The target was a PadR N-terminal domain-containing transcription regulator from Neomicrococcus, with this sequence (possibly one domain of the protein): MSLRYALLAILTARPKTGYDVSKGFHSSVGHVWHAPDSQVYPELRRMEQDGLLESKDIPWGTRGKKKLYSVTEAGITDFRTWLETPFDYSLTRDPLALKTAYMEWGNPQGLLTQLDEHIAFHQSLITQWSATIAGLEAQTDEILRDRLGASEEREWGLIAGYKILAYKGLVARATAEVKWAKEAKKESAKLEERFGSNISTRTATAPLRSIDEHEKG

The starting design was a 63-residue minibinder: METLSYEEMLEMAKGWVYEDGMIDPEDADEALEYFREQYGDEQYEKMKKVLEKVLKEYRKSLQ

Structure prediction before any mutation:
């Protein structure tokens, strides 16, 4: 379901092959919509079957052909409807938060190591996405320029503006992750200084036999 | 870095060959290099073998 709209977003720029769509997916929408590359070709075929895309074979090389996908009017309508439809939020899985919450059962040095990895990971995303924002602002980003070439110059500010807005949101979230992880390192050190480091020897609680003998009254 | 199954690589290789016209080995050089950048050297070597298999099957289908 959700892969459909990421592919529609890419194809609204111009007709593309499955390879070009897959390549654009990694360099743009994949930051907000993760999906395996192996799903791109099957989904394109399903979308064509559903009338959202059409394709034509064009000659390639001396013996081959390429299938070029284009968005249909029905595909544009479906994309607009999706953009205007509210979505429900859902909880995410967060293994670092879970491990942090129960670290009294583990070795706190492992948490500090993981927090350093967390900081490095998100700082790398901030650097990468900030470079993308700069390219979008300067209108030198290759993916943006591809889309701008199919639109009128008076539209360029709005087109670039919404891409910049989305990436700024990604940067803001990664920044918060770095901030939290740095504070978590400080707090972990304070907890260990105050309460000691014997937690790794913690054992299970006593059997529930006494609870099973609770009087039913 | 994501690890792809054999079946996932096969699906991608079939798309490259049957839909994108990468019917000779050198046609896929750019796609293989991009794949290498995304998935690393080990998966790149596996993908090359999968692509060779798909190309062999494609050539048989022309006979």
């Amino acid at each position: 379901m959700s892969l459909r709209y990421a592919l529609l977003a890419i194809l609204t720029a111009r007709p593309k092959t499955g390879y070009d769509v897959s390549k654009g997916f990694h360099s743009s929408v994949g930051h907000v919509w993760h999906a395996p590359d192996s799903q791109v070709y099957p989904e394109l075929r399903r979308m064509e079957q559903d009338g959202l895309l059409e394709s034509k074979d064009i000659p390639w090389g001396t013996r081959g052909k390429k299938k070029l996908y284009s968005v249909t009017e029905a595909g544009i309508t479906d994309f607009r409807t999706w953009l205007e439809t509210p979505f429900d939020y859902s909880l995410t899985r967060d293994p670092l938060a879970l491990k942090t919450a129960y670290m009294e059962w583990g070795n706190p040095q492992g948490l500090l190591t993981q927090l350093d990895e967390h900081i490095a990971f998100h700082q790398s995303l901030i650097t990468q996405w900030s470079a993308t924002i700069a390219g979008l602002e300067a209108q030198t980003d290759e993916i943006l320029r591809d889309r701008l070439g199919a639109s009128e110059e008076r539209e360029w500010g709005l087109i670039a503006g919404y891409k910049i807005l989305a990436y700024k949101g990604l940067v803001a979230r990664a920044t918060a992750e770095v901030k939290w992880a740095k504070e978590a390192k400080k707090e972990s050190a304070k907890l260990e200084e105050r309460f000691g480091s014997n937690i790794s020897t913690r054992t299970a609680t006593a059997p529930l036999r006494s609870i099973d003998e609770h009087e039913k009254g | 870095m994501e690890t792809l199954s054999y079946e996932e690589m096969l699906e991608m290789a079939k798309g490259w060959v049957y839909e994108d016209g990468m019917i000779d080995p050198e046609d896929a050089d750019e796609a293989l290099e991009y794949f290498r950048e995304q998935y690393g050297d080990e998966q790149y070597e596996k993908m090359k073998k999968v692509l060779e298999k798909v190309l062999k099957e494609y050539r048989k289908s022309l006979q």

The site spanned a helical face of the target, including Tyr19, Lys23, His26, Asp37, Ser38, Tyr41, Pro42 and Arg45, and the strands and loop from Trp60 to Tyr69. The binder met it with its first two helices and the loop between them. All structures and outcomes described here were computed, and none was measured in an experiment.

The first variant was Met12Val/Gly15Glu/Ile23Val. Met12 had rested against the target's Asp37 and Ser38, Gly15 had grazed its Tyr41, and Ile23 had leaned on its Arg63. The combination was predicted to weaken binding. The binder settled in a different pose, with Val12 on the target's Trp60, Glu15 on its Lys66 and Val23 without a lasting partner. A glutamate may not have fitted where glycine lay close to Tyr41.

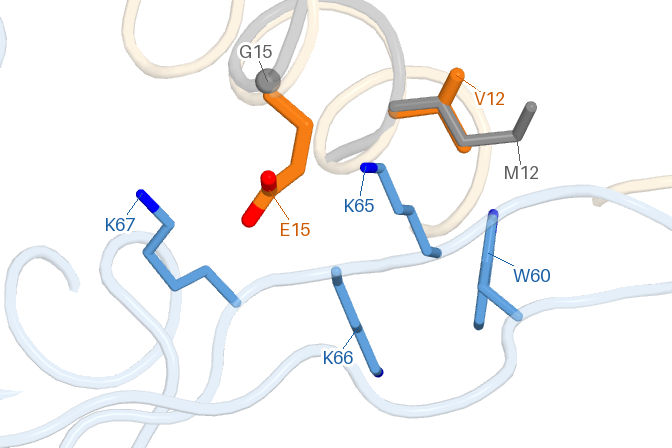
Met12Val/Gly15Glu near target Trp60 and Lys66, with the old binder overlaid on the new pose (old side chains gray, new ones orange, target residues blue). Only one of the repeated predictions is pictured each time, with dashes for its possible hydrogen bonds; the discussion ignores those that don't recur across predictions.

In Leu4Phe/Asp24Glu, the leucine had made no consistent contact, and the aspartate had formed a salt bridge with the target's Arg63. Predicted binding was essentially unchanged, so the starting design remained the running best. Phe4 reached the target's Ser38, Glu24 kept the salt bridge, and binder Tyr39 gained a hydrogen bond to target His26. These gains may have been offset as binder Ile23 and Ala31 lost their contacts.

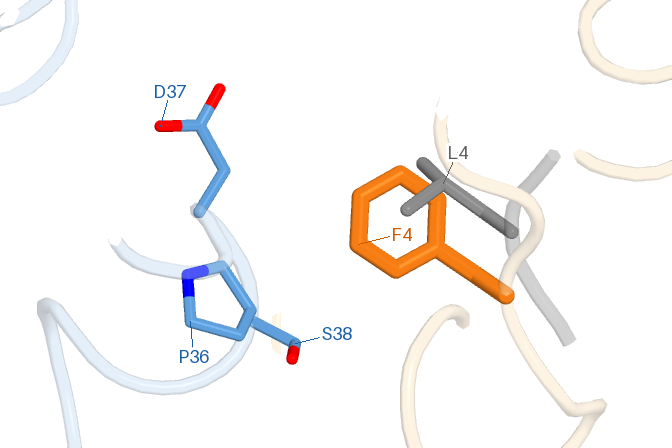
Leu4Phe beside target Pro36, Asp37 and Ser38.

Glu19Phe/Gly21Gln/Tyr34Phe changed three interface residues. Glu19 had a salt bridge to the target's Arg45, a hydrogen bond to its Tyr69, a backbone hydrogen bond to its Lys67, and packing against Tyr41 and Lys67. Gly21 had paired backbone to backbone with target Lys65, and Tyr34 had lain against target Lys23 and His26. The calculation strongly disfavored this variant and found no reliable placement for it. Phenylalanine could not replace the carboxylate's polar bonds, and losing glycine may have strained the loop.

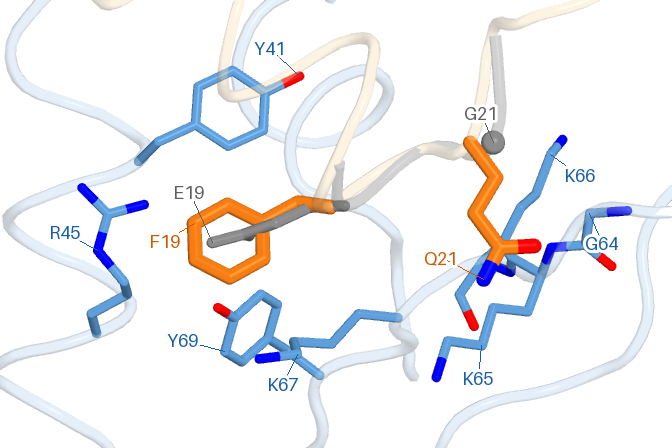
Glu19Phe/Gly21Gln overlaid on the earlier pose, near target Arg45, Lys65, Lys67 and Tyr69.

Glu8Gln/Glu30Arg/Tyr34Glu altered Glu8, which had hydrogen-bonded to the target's Ser38, along with Glu30 and Tyr34, which had met its Lys23 through a salt bridge and packing, respectively. The variant came out behind in the prediction. None of the new residues held a stable contact. Arginine probably suited the neighboring lysine poorly, and glutamate offered no ring to lay against the target's His26.

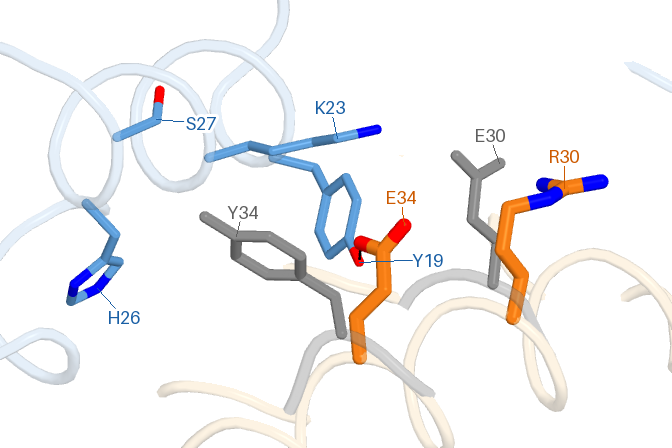
Tyr34Glu/Glu30Arg facing target Tyr19, Lys23 and His26.

Next came Glu2Asp/Glu8Trp/Glu11Leu. Glu2 had only brushed the target's His34 and Pro36, Glu8 had bonded to its Ser38, and Glu11 had packed on its Pro42 while pairing with Arg45. The result was a poorer predicted binder. Asp2 had no steady partner, Trp8 lay on the target's Pro36 and Ser38, and Leu11 stayed on Pro42. Both the hydrogen bond and the salt bridge were gone, though the contacts did not show which loss, if either, mattered.

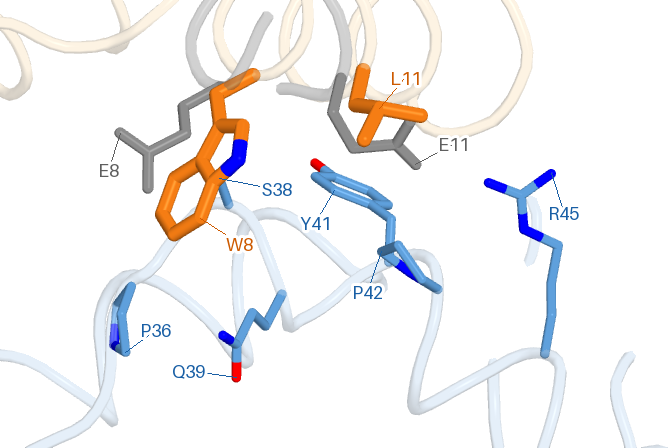
Glu11Leu/Glu8Trp near target Pro36, Ser38, Pro42 and Arg45.

Glu11Tyr/Ile23Val/Ala31Asp replaced residues that had touched the target's Pro42 and Arg45 (Glu11), Arg63 (Ile23) and Tyr19 (Ala31). It was predicted to diminish binding sharply, and the model could not dock it with confidence. Tyrosine may have been too bulky beside Pro42, or aspartate too polar against the Tyr19 ring.

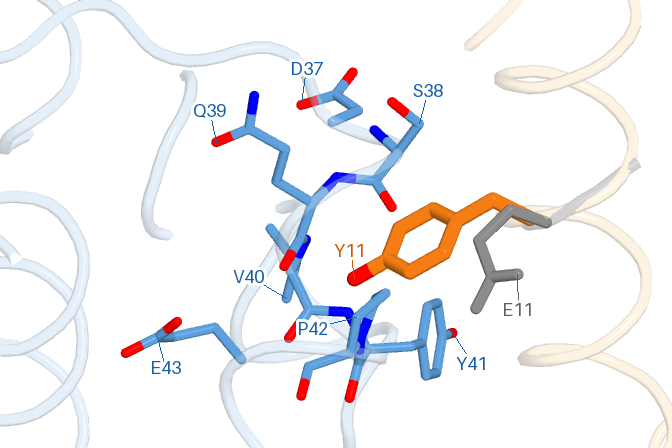
Glu11Tyr overlaid on the earlier pose, near target Ser38, Tyr41 and Pro42.

Glu2His/Glu11Ile/Gln38Asn revisited the peripheral Glu2 and the Glu11 that met the target's Pro42 and Arg45. It also shortened Gln38, which had packed on and hydrogen-bonded to target His26. The calculation favored it, and all three swaps entered the running best. Ile11 packed on Pro42, His2 had no regular contact, and Asn38 only skimmed His26. The salt bridge from position 11 was therefore dispensable, and a branched nonpolar side chain may have suited the proline ring. With no contacts gained, however, the cause of the improvement was unclear.

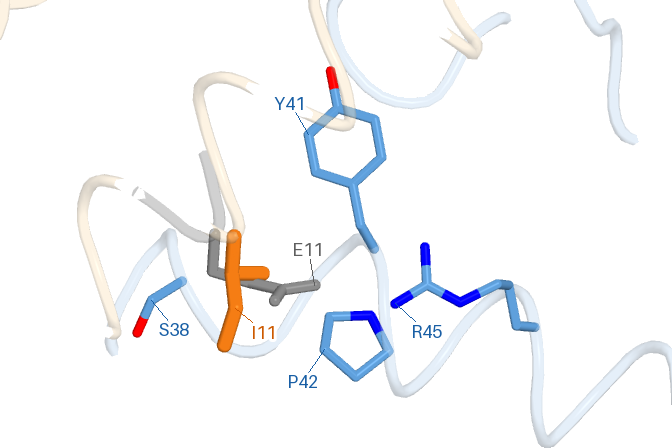
Glu11Ile beside target Ser38, Tyr41, Pro42 and Arg45.

Leu4Tyr/Glu19Ile/Met22Arg changed the unengaged Leu4, the Glu19 bonded to the target's Arg45, Lys67 and Tyr69, and Met22, which had rested on target Tyr19. This variant fell far behind in the prediction. Tyr4 reached the target's Pro36, Asp37 and Ser38, and Arg22 stayed on Tyr19. Ile19 kept the packing and backbone bond but lost the links to Arg45 and Tyr69, a likely cause of the drop. The salt bridges from binder Asp24 and Glu30 also disappeared, and a few new contacts elsewhere did not compensate.

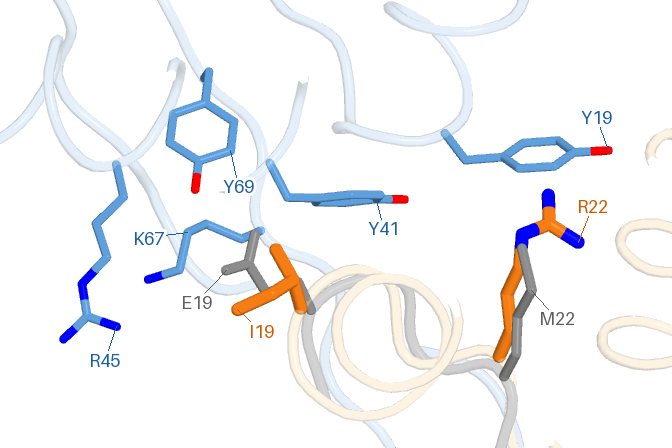
Glu19Ile/Met22Arg among target Tyr19, Tyr41, Arg45, Lys67 and Tyr69.

In Met12Glu/Gly21Ile/Ala31Trp, the original residues had touched the target's Asp37 and Ser38 (Met12), Lys65 backbone (Gly21) and Tyr19 (Ala31). Binding was predicted to weaken greatly, with no trustworthy pose. Each swap carried a plausible cost: Glu12 put a negative charge near Asp37, Ile21 restricted a flexible backbone, and Trp31 demanded much more room than alanine.

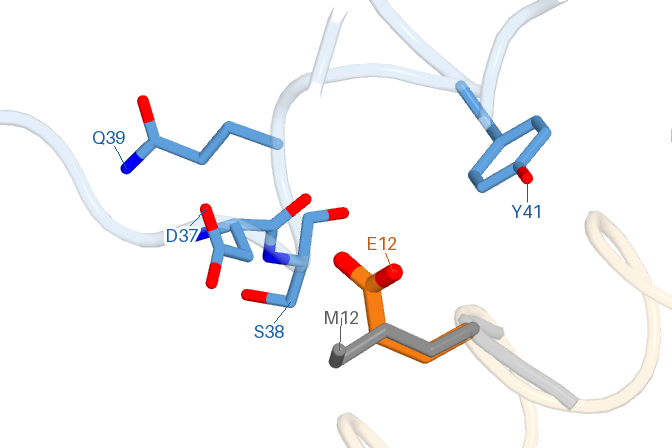
Met12Glu overlaid on the earlier pose, near target Asp37 and Ser38.

Glu8Thr/Asp20Asn/Asp24Gln neutralized three acids. Glu8 had bonded to the target's Ser38 and Asp24 to its Arg63. Asp20 had accepted hydrogen bonds from the backbone of target Gly18 and Tyr19 and had also bonded to Tyr41. The variant was a much poorer predicted binder and had no dependable docking position. Neutral side chains probably made weaker partners for this group of hydrogen-bond donors.

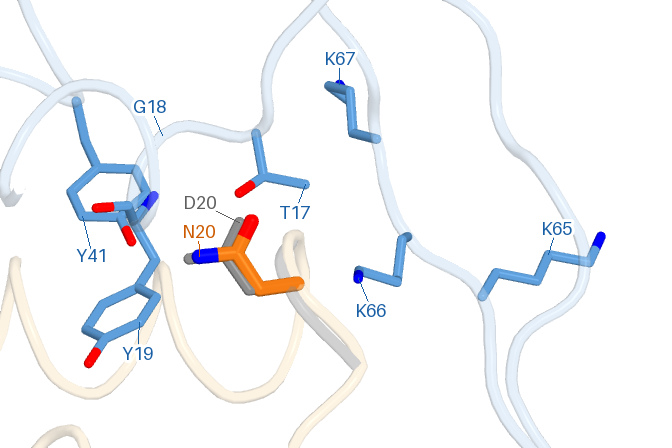
Asp20Asn overlaid on the earlier pose, near target Gly18, Tyr19 and Tyr41.

Leu4Phe/Met12Val combined two previously tried swaps, at a leucine with no stable contact and a methionine on the target's Asp37 and Ser38. The pair was predicted to strengthen binding and was carried forward. Phe4 covered the target's Pro36 and Ser38, while Val12 kept the methionine's partners. Binder His2, Ile11 and Tyr34 picked up packing on target Pro36, Ser38 and Tyr19, respectively, although Trp16 and Glu19 eased off target Tyr41. Closer nonpolar packing around Ser38 probably helped. Since Leu4Phe had earlier appeared in a neutral variant and Met12Val in a disfavored one, the accompanying residues seemed to matter.

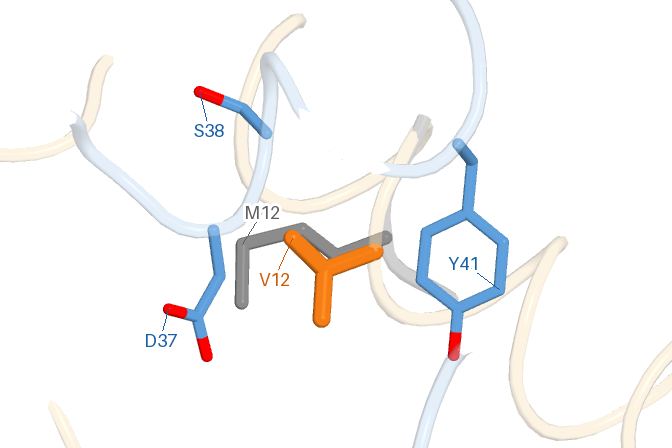
Met12Val beside target Asp37, Ser38 and Tyr41.

Trp16Asp/Ala31Trp/Tyr34Lys followed. Trp16 had lightly touched the target's Tyr19 and Tyr41, and Ala31 had sat on Tyr19. Tyr34 by then packed against target Tyr19, Lys23, His26 and Asp37 and hydrogen-bonded to Ser22, His26 and Asp37. The calculation heavily disfavored the variant and left its pose uncertain. Lysine was unlikely to reproduce the tyrosine's many contacts, and removing Trp16 may have destabilized the binder itself.

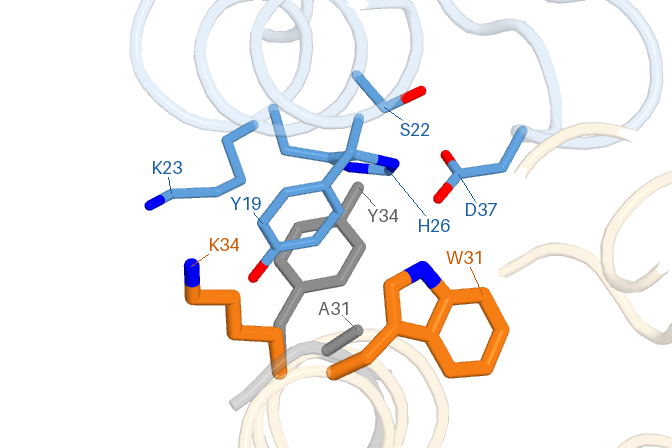
Tyr34Lys/Ala31Trp overlaid on the earlier pose, near target Tyr19, Lys23, His26 and Asp37.

Trp16Leu/Glu19Asp/Asp20Tyr altered the lightly engaged Trp16 and two adjacent acids: Glu19, bonded to the target's Arg45, Lys67 and Tyr69, and Asp20, bonded to its Gly18, Tyr19 and Tyr41. The variant came out far behind in the prediction, without a convincing complex. Asp19 kept the charge but may have lacked the reach, and a tyrosine at position 20 could hardly cap the backbone as a small carboxylate had.

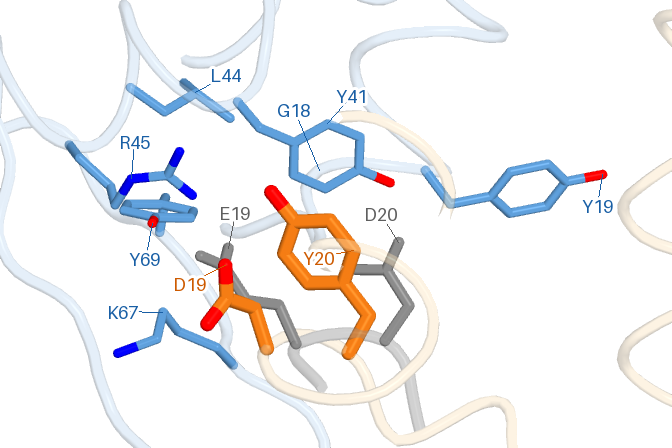
Asp20Tyr/Glu19Asp overlaid on the earlier pose, near target Gly18, Tyr19, Tyr41, Arg45 and Tyr69.

Asp20Phe/Asp24Val/Ala31Ser replaced the aspartate bonded to the target's Gly18, Tyr19 and Tyr41, the aspartate paired with its Arg63, and the alanine against its Tyr19. It was predicted to diminish binding severely, and no pose was well supported. Nonpolar side chains at positions 20 and 24 presumably left the target's donors unsatisfied.

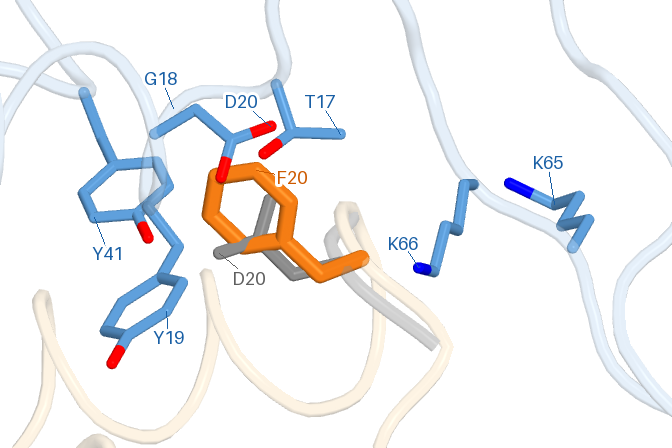
Asp20Phe overlaid on the earlier pose, near target Gly18, Tyr19 and Tyr41.

In Ile23Val/Asp24Glu/Arg59Phe, Ile23 had packed on the target's Arg63 and Asp24 had formed a salt bridge with it, while Arg59 in the binder's third helix had no persistent contact. The swaps were predicted to boost binding and gave a new running best. Val23 and Glu24 preserved their predecessors' contacts, and Phe59 also packed on Arg63. Binder Glu30 now packed on and hydrogen-bonded to target Tyr19, which Ala31 no longer touched. Exchanging a positive charge for an aromatic ring near Arg63 was a plausible source of the gain, though that swap was never tested alone.

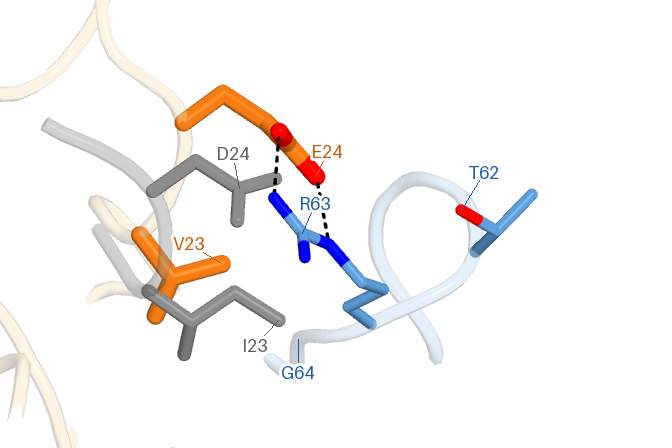
Ile23Val/Asp24Glu beside target Thr62, Arg63 and Gly64.

Asp20Asn/Asp41Glu paired a swap at the aspartate bonded to the target's Gly18, Tyr19 and Tyr41 with one at a third-helix residue lacking steady contacts. The calculation disfavored it. Asn20 still touched Tyr19 but hydrogen-bonded to target Thr17 in place of its three former partners, and Glu41 remained unengaged. The loss probably came from position 20, where an amide matched the surrounding donors less well than a carboxylate.

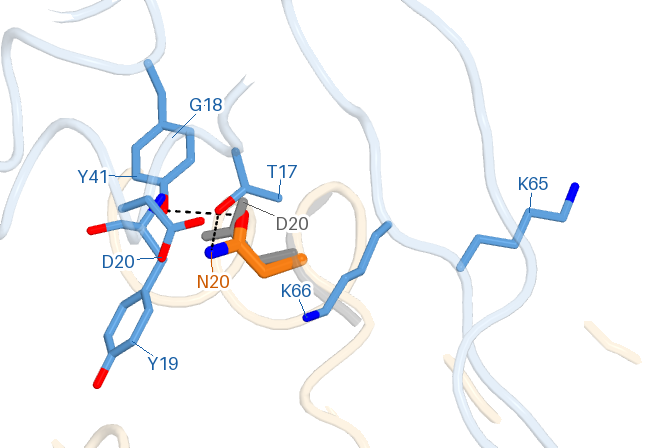
Asp20Asn near target Thr17, Gly18, Tyr19 and Tyr41.

The best design overall carried Glu2His/Leu4Phe/Glu11Ile/Met12Val/Ile23Val/Asp24Glu/Gln38Asn/Arg59Phe. It was a far better predicted binder than the start and had a confidently modelled interface. Its sequence was: MHTFSYEEMLIVAKGWVYEDGMVEPEDADEALEYFRENYGDEQYEKMKKVLEKVLKEYFKSLQ

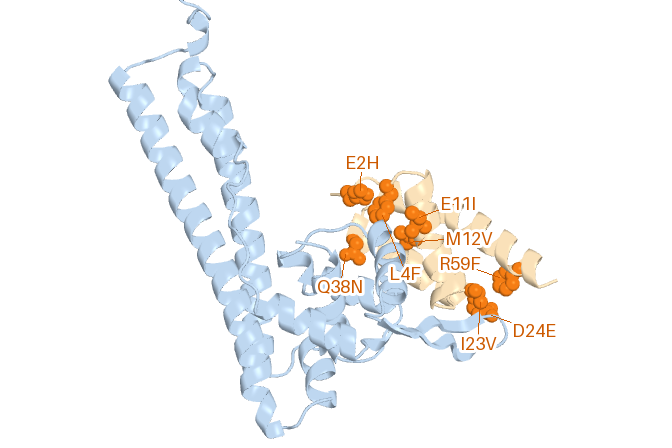
The final complex, with the target pale blue, the binder pale orange and the side chains that differ from the start as orange spheres.

The predictions favored a polar center on the binder: Glu19 reaching the target's Arg45 and Tyr69, Asp20 accepting hydrogen bonds from its Gly18, Tyr19 and Tyr41, and Gly21 pairing with its Lys65 backbone. Binder Tyr34 bridged target Tyr19, Lys23, His26 and Asp37, with Tyr39 sharing the last two, and Glu8 bonded to target Ser38. Every variant that changed position 8, 19, 20, 21, 31 or 34 was disfavored, though always alongside other swaps.

Around that center, the predictions favored nonpolar packing on the target's Pro36, Ser38 and Pro42, from an aromatic ring at binder position 4 and compact branched side chains at 11 and 12. The target's Arg63 was best served by an acid at 24, with nonpolar support from 23 and 59. They argued against neutralizing or enlarging Asp20, shortening Glu19 or making it nonpolar, crowding positions 21 and 31, and placing an acid at 12, next to the target's Asp37.